Client: The target is a bacterial glyoxalase/bleomycin resistance protein/dioxygenase, and the site mixes opposite charges, amides and hydrophobic patches. How can an antibody Fv satisfy them all?

Target: MKRFHIALAVANLDDSIADYSRRLGQPPSAIVPGKYAMWRTDLLNFSINETPAQAGQLRHVGFEDDSAAAYSSSVDVNGLEWELFSAAEQDARIVSTYGKAVRSTPL

Starting Fv: VH: EVKLVESGGGLVKPGGSLKLSCAASGFTLSSFTLSWVRQTADKRLEWVASINLIGDAFYSGSVKGRFTISRDIARNILYLQMSSLRSEDTAMYYCARGKLGSSGLEHWGQGTLVTVSS VL: DVVVTQTPLSLPVSLGDQASISCRSSEVVYDLDFEIHLEWYLQKPGQSPKLLIYKGRLLNPGVPDRFSGSGSGTDFTLKISRVEAEDLGVYYCFDSKRIPMKFGGGTKLEIK

Folding the sequences together gives this model.
């Protein structure tokens, strides 16, 4: 399973969760209240961080890939960072960075 | 080519006002975070203000309430309206464009000098 | 407010030396996905600052690979493996994590 990853900075997490859930047709797969949300669709790993000074800015892109053994990244010719990680690694990093209170909203 | 050209600096008395302009070319202002950074004679750099992609403004404590950052998207110009100027505001004022995917300031103008003196 | 401390304030070198400049922020500068909000700039005499390193470790395009950035949490280091004449000037670190954003006091790299 391979998903394209997009990470975006947003001004207000709750407003963004409402808007992007409607556009993506599903609720977030993970939420850290006041800080972070992430959606996993069939083809997309879409994440947002509440960083108002940076709102609207692309943070990085990459691939979620089940065959990735560990997180890695590289920089393209334009200076944009591309990440490679597994879904399990991403889930573990969310918990280790923000602790508990990461919740998926069931469809 | 990305270019940033500051103007509007000069000599002003304490308590006075001045409006700086930053003419941008090679990119659309609404696609990047934009900032003003100043440099005093002792070479220290101070972040002054930023405006994000959606137009929200953020200020250092030293200028909040006295300075206003704004932008004219149609003309591709960033502004810094300065009021209640103090001698401590004397500096070279740079405008800077944020780097894609980062908080870094990738492109800087040449600066415009503001001198606040009686 | 965050306090950003650079050491040393002046770094005299001979051409070809290694150089190491330290930056410490009073608060952690990273976010989720190891997004690090610390940058390094070089200002050469008579010029505007130029971005060298972003996200604590990544070289801005066009920056030579003799430059490197490293660190974690609050402590960061810029290294130059072999100093060249074009590297002389004042280096600044920048904590861009939170408002107000803060520059370090600068480190002047100069010939002995």
């Amino acid at each position: 399973m391979k998903r394209f990853h997009i990470a975006l900075a947003v001004a207000n997490l709750d407003d963004s969760i409402a808007d992007y859930s409607r556009r993506l047709g599903q609720p977030p797969s993970a939420i850290v209240p006041g800080k972070y949300a992430m959606w996993r669709t069939d083809l997309l790993n879409f994440s947002i961080n509440e960083t108002p000074a940076q709102a609207g800015q692309l943070r990085h892109v990459g691939f979620e890939d089940d065959s990735a053994a560990a997180y890695s990244s590289s920089v393209d010719v334009n200076g944009l960072e591309w990440e490679l990680f597994s879904a399990a690694e991403q889930d573990a990093r969310i918990v280790s960075t923000y602790g508990k209170a990461v919740r998926s909203t069931p469809l | 080519e990305v270019k940033l050209v500051e103007s509007g600096g000069g000599l002003v008395k304490p308590g006075g006002s001045l409006k700086l302009s930053c003419a941008a070319s090679g990119f659309t202002l609404s696609s990047f975070t934009l900032s003003w950074v100043r440099q005093t004679a002792d070479k220290r750099l101070e972040w002054v203000a930023s405006i994000n992609l959606i137009g929200d403004a953020f200020y250092s404590g030293s200028v909040k309430g006295r300075f206003t950052i704004s932008r004219d998207i149609a003309r591709n110009i960033l502004y810094l309206q300065m009021s209640s100027l103090r001698s401590e505001d004397t500096a070279m004022y740079y405008c800077a464009r944020g780097k894609l995917g980062s908080s870094g300031l990738e492109h800087w103008g040449q600066g415009t000098l503001v001198t606040v003196s009686s | 407010d965050v306090v950003v401390t650079q050491t040393p304030l002046s770094l005299p070198v001979s051409l070809g030396d290694q150089a190491s400049i330290s930056c410490r922020s009073s608060e952690v500068v990273y976010d989720l996905d190891f997004e690090i909000h610390l940058e390094w700039y070089l200002q050469k005499p008579g010029q505007s600052p130029k971005l060298l390193i972003y996200k604590g470790r990544l070289l801005n395009p066009g920056v030579p690979d003799r430059f490197s950035g490293s660190g974690s949490g609050t402590d960061f280091t810029l290294k130059i493996s072999r100093v060249e004449a074009e590297d002389l000037g004042v280096y600044y670190c920048f904590d861009s994590k939170r408002i107000p954003m803060k520059f370090g006091g600068g480190t002047k790299l100069e010939i002995k």

Consultant: We can compare variants, remembering that every structure and binding effect here, however plausible, is computed rather than measured. H: and L: mark the binder's heavy and light chains, target residues have no prefix, and numbering is sequential along each chain.

Client: The first step changes L:Leu32 to Tyr and L:Asp33 to Arg in CDR-L1. The leucine touches Tyr36, Thr97 and Tyr98; the aspartate touches His60 and salt-bridges Arg59. Harmful or helpful?

Consultant: Harmful, by prediction, with no reliable placement on the target. Arginine may repel Arg59, though the tyrosine could also contribute.

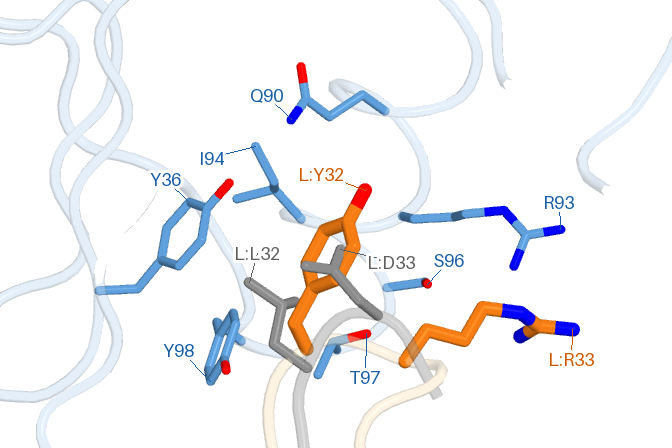
L:Leu32 to Tyr and L:Asp33 to Arg near Tyr36, Arg93 and Tyr98, with old side chains gray, new ones orange and target residues blue. In every panel, a dashed line is a polar contact in that particular model; some don't hold up in repeat predictions, and the text doesn't count them.

Client: In CDR-H2, H:Asn52 hydrogen-bonds to Pro52's backbone and H:Phe58 rests against Pro52 and Ala53. Framework L:Tyr54 bonds to Gly79's backbone. After H:Asn52 to Leu, H:Phe58 to Ile and L:Tyr54 to Trp, how does binding compare?

Consultant: It is predicted to be worse, and the geometry is uncertain. Leucine cannot make asparagine's side-chain hydrogen bond, one possible cause. The starting design stays.

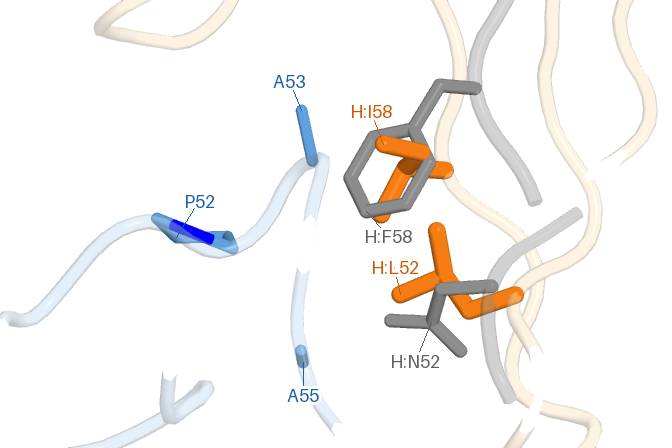
H:Asn52 to Leu and H:Phe58 to Ile beside Pro52 and Ala53.

Client: In CDR-H3, H:Gly101 bonds backbone to backbone with Leu58, while L:Tyr30 and L:Ser96 lack steady contacts. Does combining H:Gly101 to Asn, L:Tyr30 to Val and L:Ser96 to Asp outperform the start?

Consultant: Yes, predicted binding is far better, and all three carry forward. The asparagine bonds to Leu58's backbone and nestles against Leu58 and Leu80. L:Asp96 grazes Gln54, and L:Val30 makes no lasting contact. The added packing may help, but no change is isolated.

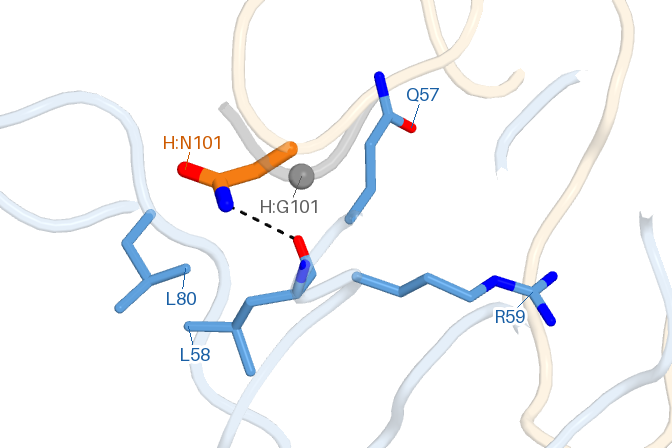
H:Gly101 to Asn beside Leu58 and Leu80.

Client: L:Leu32 now touches Val32, Tyr36, Ile94, Thr97 and Tyr98. Your verdict on L:Leu32 to Ala: tighter, looser or the same?

Consultant: About the same, as modelled, so leucine stays. Alanine still reaches Tyr36, Ile94 and Tyr98, suggesting the extra bulk is dispensable.

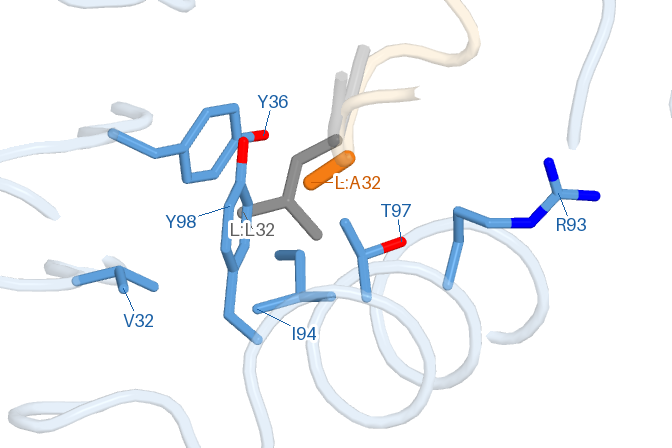
L:Leu32 to Ala among Tyr36, Ile94 and Tyr98.

Client: H:Thr33 in CDR-H1 brushes Ala53, Gln54 and Gln57, and H:Ser103 touches Gln54. Is H:Thr33 to Ile with H:Ser103 to Met harmful or helpful?

Consultant: Neither, the predictions suggest, and the pair is dropped. Both new residues meet Gln54, and isoleucine also meets Gln57. CDR-H3 gains backbone bonds to Gln57, but H:Asn101 loses Leu80, perhaps offsetting them.

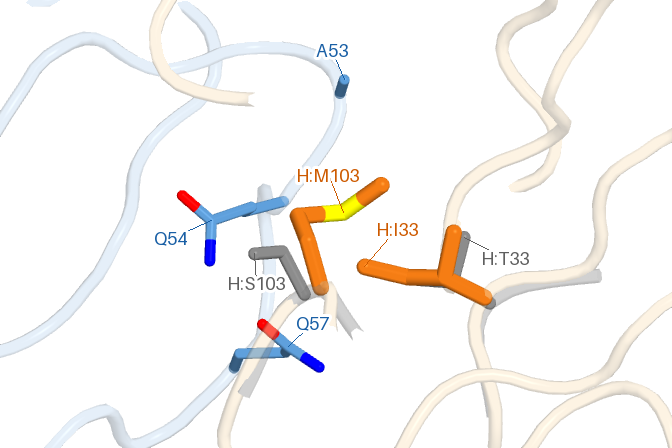
H:Thr33 to Ile and H:Ser103 to Met near Gln54 and Gln57.

Client: H:Asn52 and H:Phe58 hold Pro52 and Ala53, while L:Asp31 touches Asn49 and pairs with Arg59. Following H:Asn52 to Thr, H:Phe58 to Val and L:Asp31 to Leu, how does the binder compare with the best design so far?

Consultant: Its computed binding is far worse, without a dependable bound structure. The shorter heavy-chain residues may fail to reach Pro52.

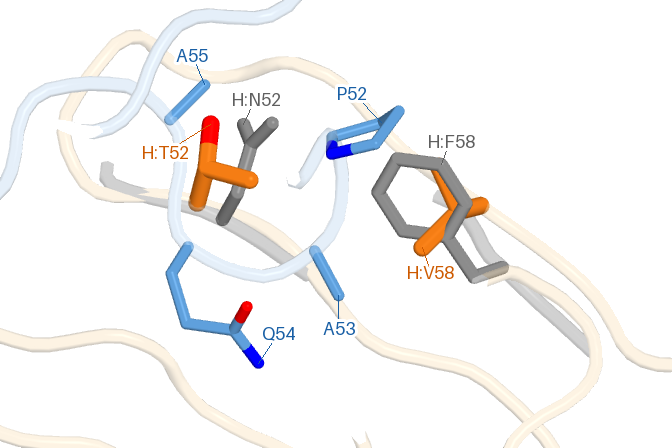
H:Asn52 to Thr and H:Phe58 to Val near Pro52 and Ala53.

Client: L:Leu32 occupies the Tyr36 patch, and L:Asp33 engages Asn49, Arg59 and His60. In CDR-L2, L:Lys55 bonds to Arg59's backbone and salt-bridges Glu81. Do L:Leu32 to Tyr, L:Asp33 to His and L:Lys55 to Asn together outperform the best design so far?

Consultant: No, they are expected to underperform. Tyrosine keeps Tyr36, histidine bonds to His5 and Glu83, and asparagine bonds to Glu81. These hydrogen bonds probably do not repay the lost salt bridges.

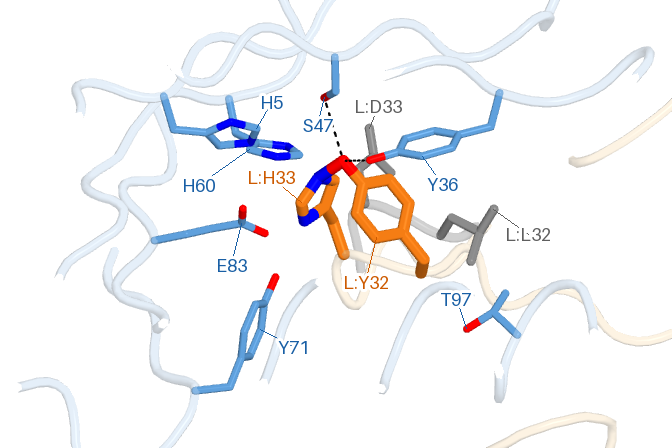
L:Asp33 to His and L:Leu32 to Tyr amid His5, Tyr36, His60 and Glu83.

Client: H:Asn52 bonds to Pro52, L:Asp31 pairs with Arg59, and L:Asp96 skims Gln54. What is the verdict on H:Asn52 to Tyr, L:Asp31 to Glu and L:Asp96 to Asn?

Consultant: Far looser, by prediction, with no trustworthy contacts to inspect. A bulky ring may not fit where the small amide sits, though the other changes could matter.

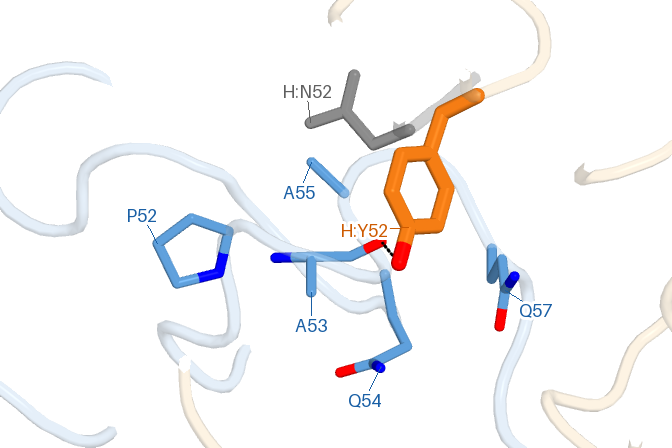
H:Asn52 to Tyr near Pro52, Ala53 and Gln57.

Client: L:Asp33 and L:Lys55 pair with Arg59 and Glu81, respectively. Would L:Asp33 to Tyr with L:Lys55 to Asp harm or help?

Consultant: The predicted harm is large, and the binder's position is unresolved. Removing both complementary charges and putting an acid near Glu81 is a likely cause.

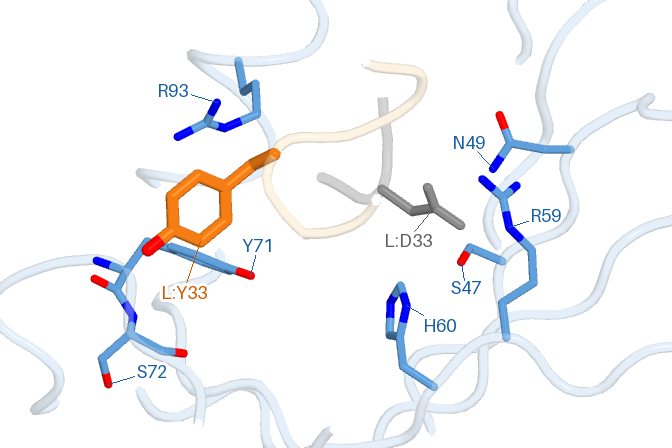
L:Asp33 to Tyr, overlaid on the earlier design's pose, near Asn49, Arg59 and His60.

Client: H:Thr33 only brushes Ala53, Gln54 and Gln57; L:Asp31 meets Asn49 and Arg59. After H:Thr33 to Ile and L:Asp31 to Asn, how does binding compare?

Consultant: It is modelled as better, and both carry forward. Isoleucine lies against Gln54 and Gln57, and the CDR-H3 backbone bonds to Gln57 appear again. L:Asn31 keeps Asn49 without the salt bridge, which seems dispensable. Isoleucine brings no gain in its earlier pairing, so credit remains uncertain.

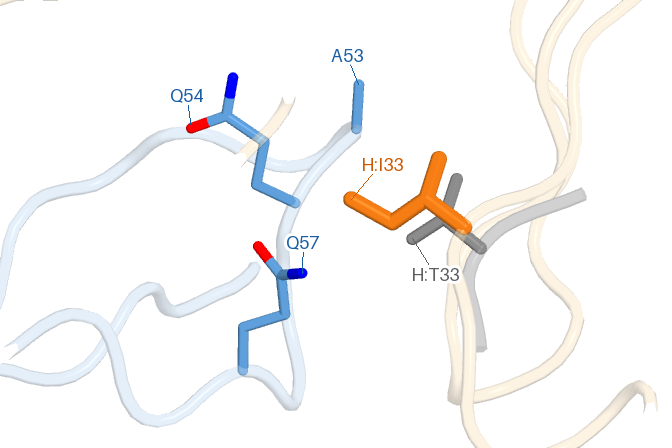
H:Thr33 to Ile beside Ala53, Gln54 and Gln57.

Client: H:Leu53 covers Gly56 and Gln57, and H:Phe58 covers Pro52 and Ala53. Does H:Leu53 to Tyr with H:Phe58 to Ile outperform the best design so far?

Consultant: No, it is predicted to fall far short, with no convincing bound arrangement. Tyrosine may crowd the target loop, or isoleucine may poorly replace a flat ring against proline.

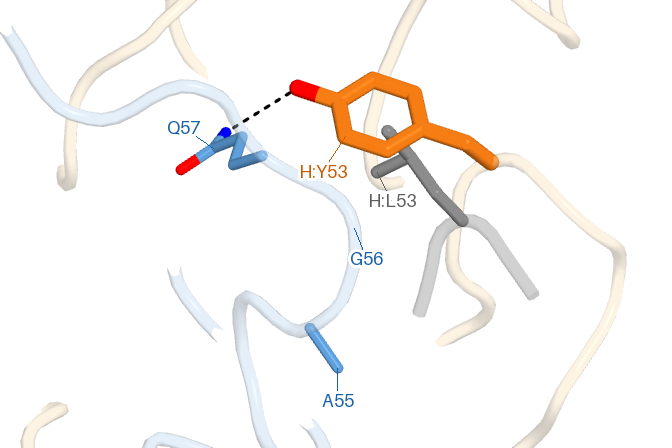
H:Leu53 to Tyr beside Ala55, Gly56 and Gln57.

Client: L:Leu32 now touches Arg93 as well as its earlier partners. Your verdict on L:Leu32 to Ala in this background?

Consultant: Tighter, as computed, and it is kept. Alanine again touches Tyr36, Ile94 and Tyr98, so the contacts do not explain the gain. Its value apparently depends on the surrounding sequence, perhaps the neighbouring L:Asn31.

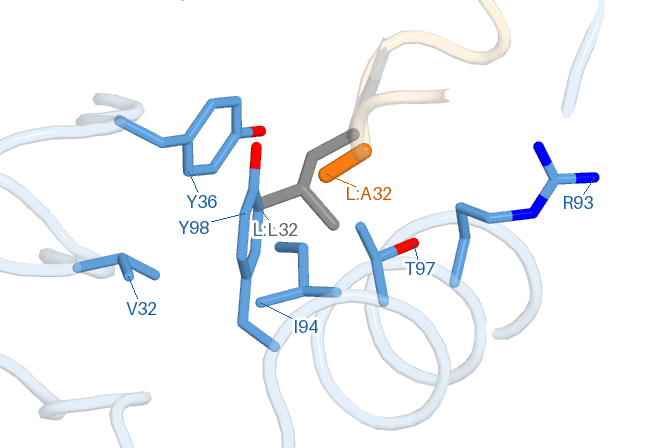
L:Leu32 to Ala near Tyr36, Arg93, Ile94 and Tyr98.

Client: H:Ser103 bonds to Gln54, L:Phe34 lies among Tyr71, Glu83, Phe85, Glu89 and Arg93, and L:Lys97 in CDR-L3 grazes Thr51. Are H:Ser103 to Gly, L:Phe34 to Trp and L:Lys97 to Phe harmful or helpful?

Consultant: Helpful, by prediction, and all are retained. Tryptophan keeps those partners and adds Gln90, L:Phe97 settles against Thr51, and glycine only skims Gln54 and Arg59. L:Asn31 and L:His37 gain bonds to Arg93 and Gln54, respectively. Broader aromatic packing may contribute, though the effects cannot be separated.

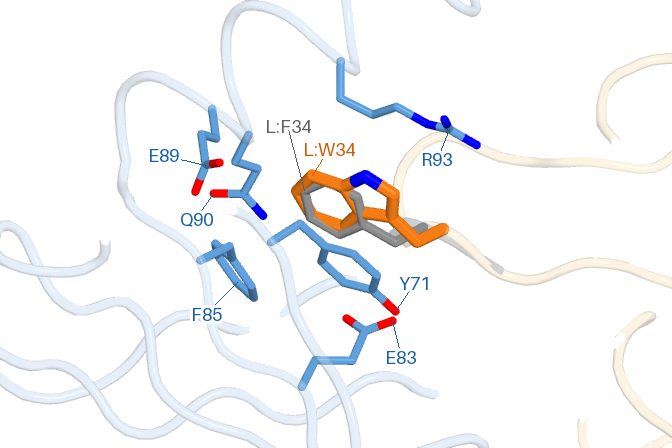
L:Phe34 to Trp among Tyr71, Phe85, Gln90 and Arg93.

Client: H:Ile54 scarcely reaches Ala11 and Ala55, while L:Ile99 rests on Ala53. Following H:Ile54 to Leu and L:Ile99 to Val, how does binding compare?

Consultant: It is expected to be comparable, so neither is adopted. Leucine sits more firmly on Ala55 while valine eases off Ala53, possibly an even trade.

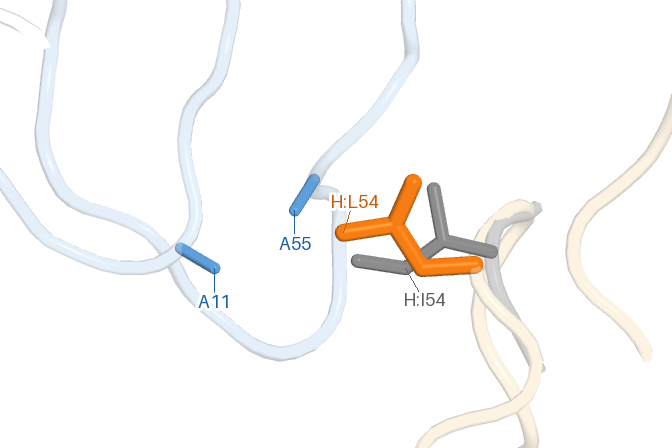
H:Ile54 to Leu near Ala11 and Ala55.

Client: H:Asn52 and H:Asn101 bond to the backbones of Pro52 and Leu58, and L:Asn31 bonds to Asn49 and Arg93. Do H:Asn52 to Met, H:Asn101 to Val and L:Asn31 to Thr outperform the best design so far?

Consultant: No, predicted binding is far worse. The replacements touch Ala53, Leu80 and Asn49, respectively, but of those bonds only the one to Arg93 survives. H:Leu53 also loses Gly56 and Gln57. Packing seemingly cannot replace the amides' hydrogen bonds.

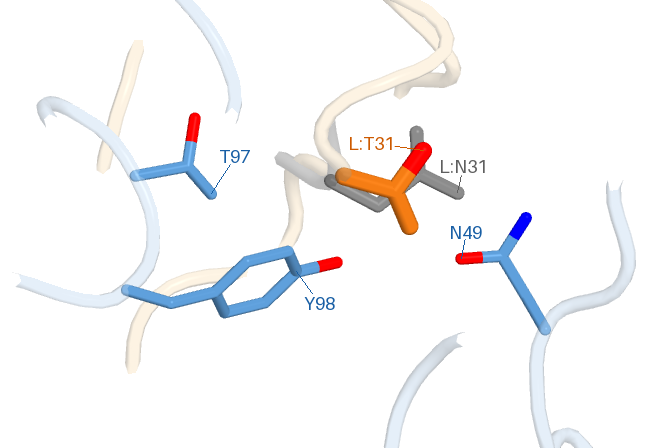
L:Asn31 to Thr near Asn49, Thr97 and Tyr98.

Client: Which design is best overall?

Consultant: The one carrying H:Thr33 to Ile, H:Gly101 to Asn, H:Ser103 to Gly, L:Tyr30 to Val, L:Asp31 to Asn, L:Leu32 to Ala, L:Phe34 to Trp, L:Ser96 to Asp and L:Lys97 to Phe. It is predicted to bind far better than the start, with a confidently modelled interface.

Its sequence: VH: EVKLVESGGGLVKPGGSLKLSCAASGFTLSSFILSWVRQTADKRLEWVASINLIGDAFYSGSVKGRFTISRDIARNILYLQMSSLRSEDTAMYYCARGKLNSGGLEHWGQGTLVTVSS VL: DVVVTQTPLSLPVSLGDQASISCRSSEVVVNADWEIHLEWYLQKPGQSPKLLIYKGRLLNPGVPDRFSGSGSGTDFTLKISRVEAEDLGVYYCFDDFRIPMKFGGGTKLEIK

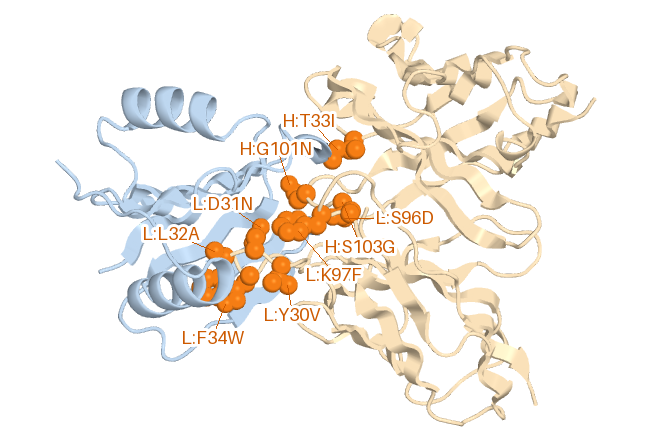
The whole final complex, with the target pale blue, the binder pale orange and side chains that differ from the start as orange spheres.

Client: What does this target want from a binder?

Consultant: Along Pro52 through Leu58, the predictions favor amides at H:52 and H:101 that bond to the target's backbone, hydrophobic support from H:Ile33, H:Leu53 and H:Phe58, and CDR-H3 backbone bonds to Gln57.

In the light chain, they favor a neutral amide at L:31, a small residue at L:32 and a broad aromatic at L:34. They also retain charged partners: L:Asp33 ends up bonding to Ser47 and Asn49, and L:Lys55 pairs with Glu81. L:Glu35 and L:Arg57 pair with Arg59 and Glu81, though neither is varied.

They argue against replacing H:Asn52, trading the H:Phe58 ring for a smaller branched side chain, or removing or reversing the charges at L:33 and L:55. Each of those warnings rests on changes made in combination.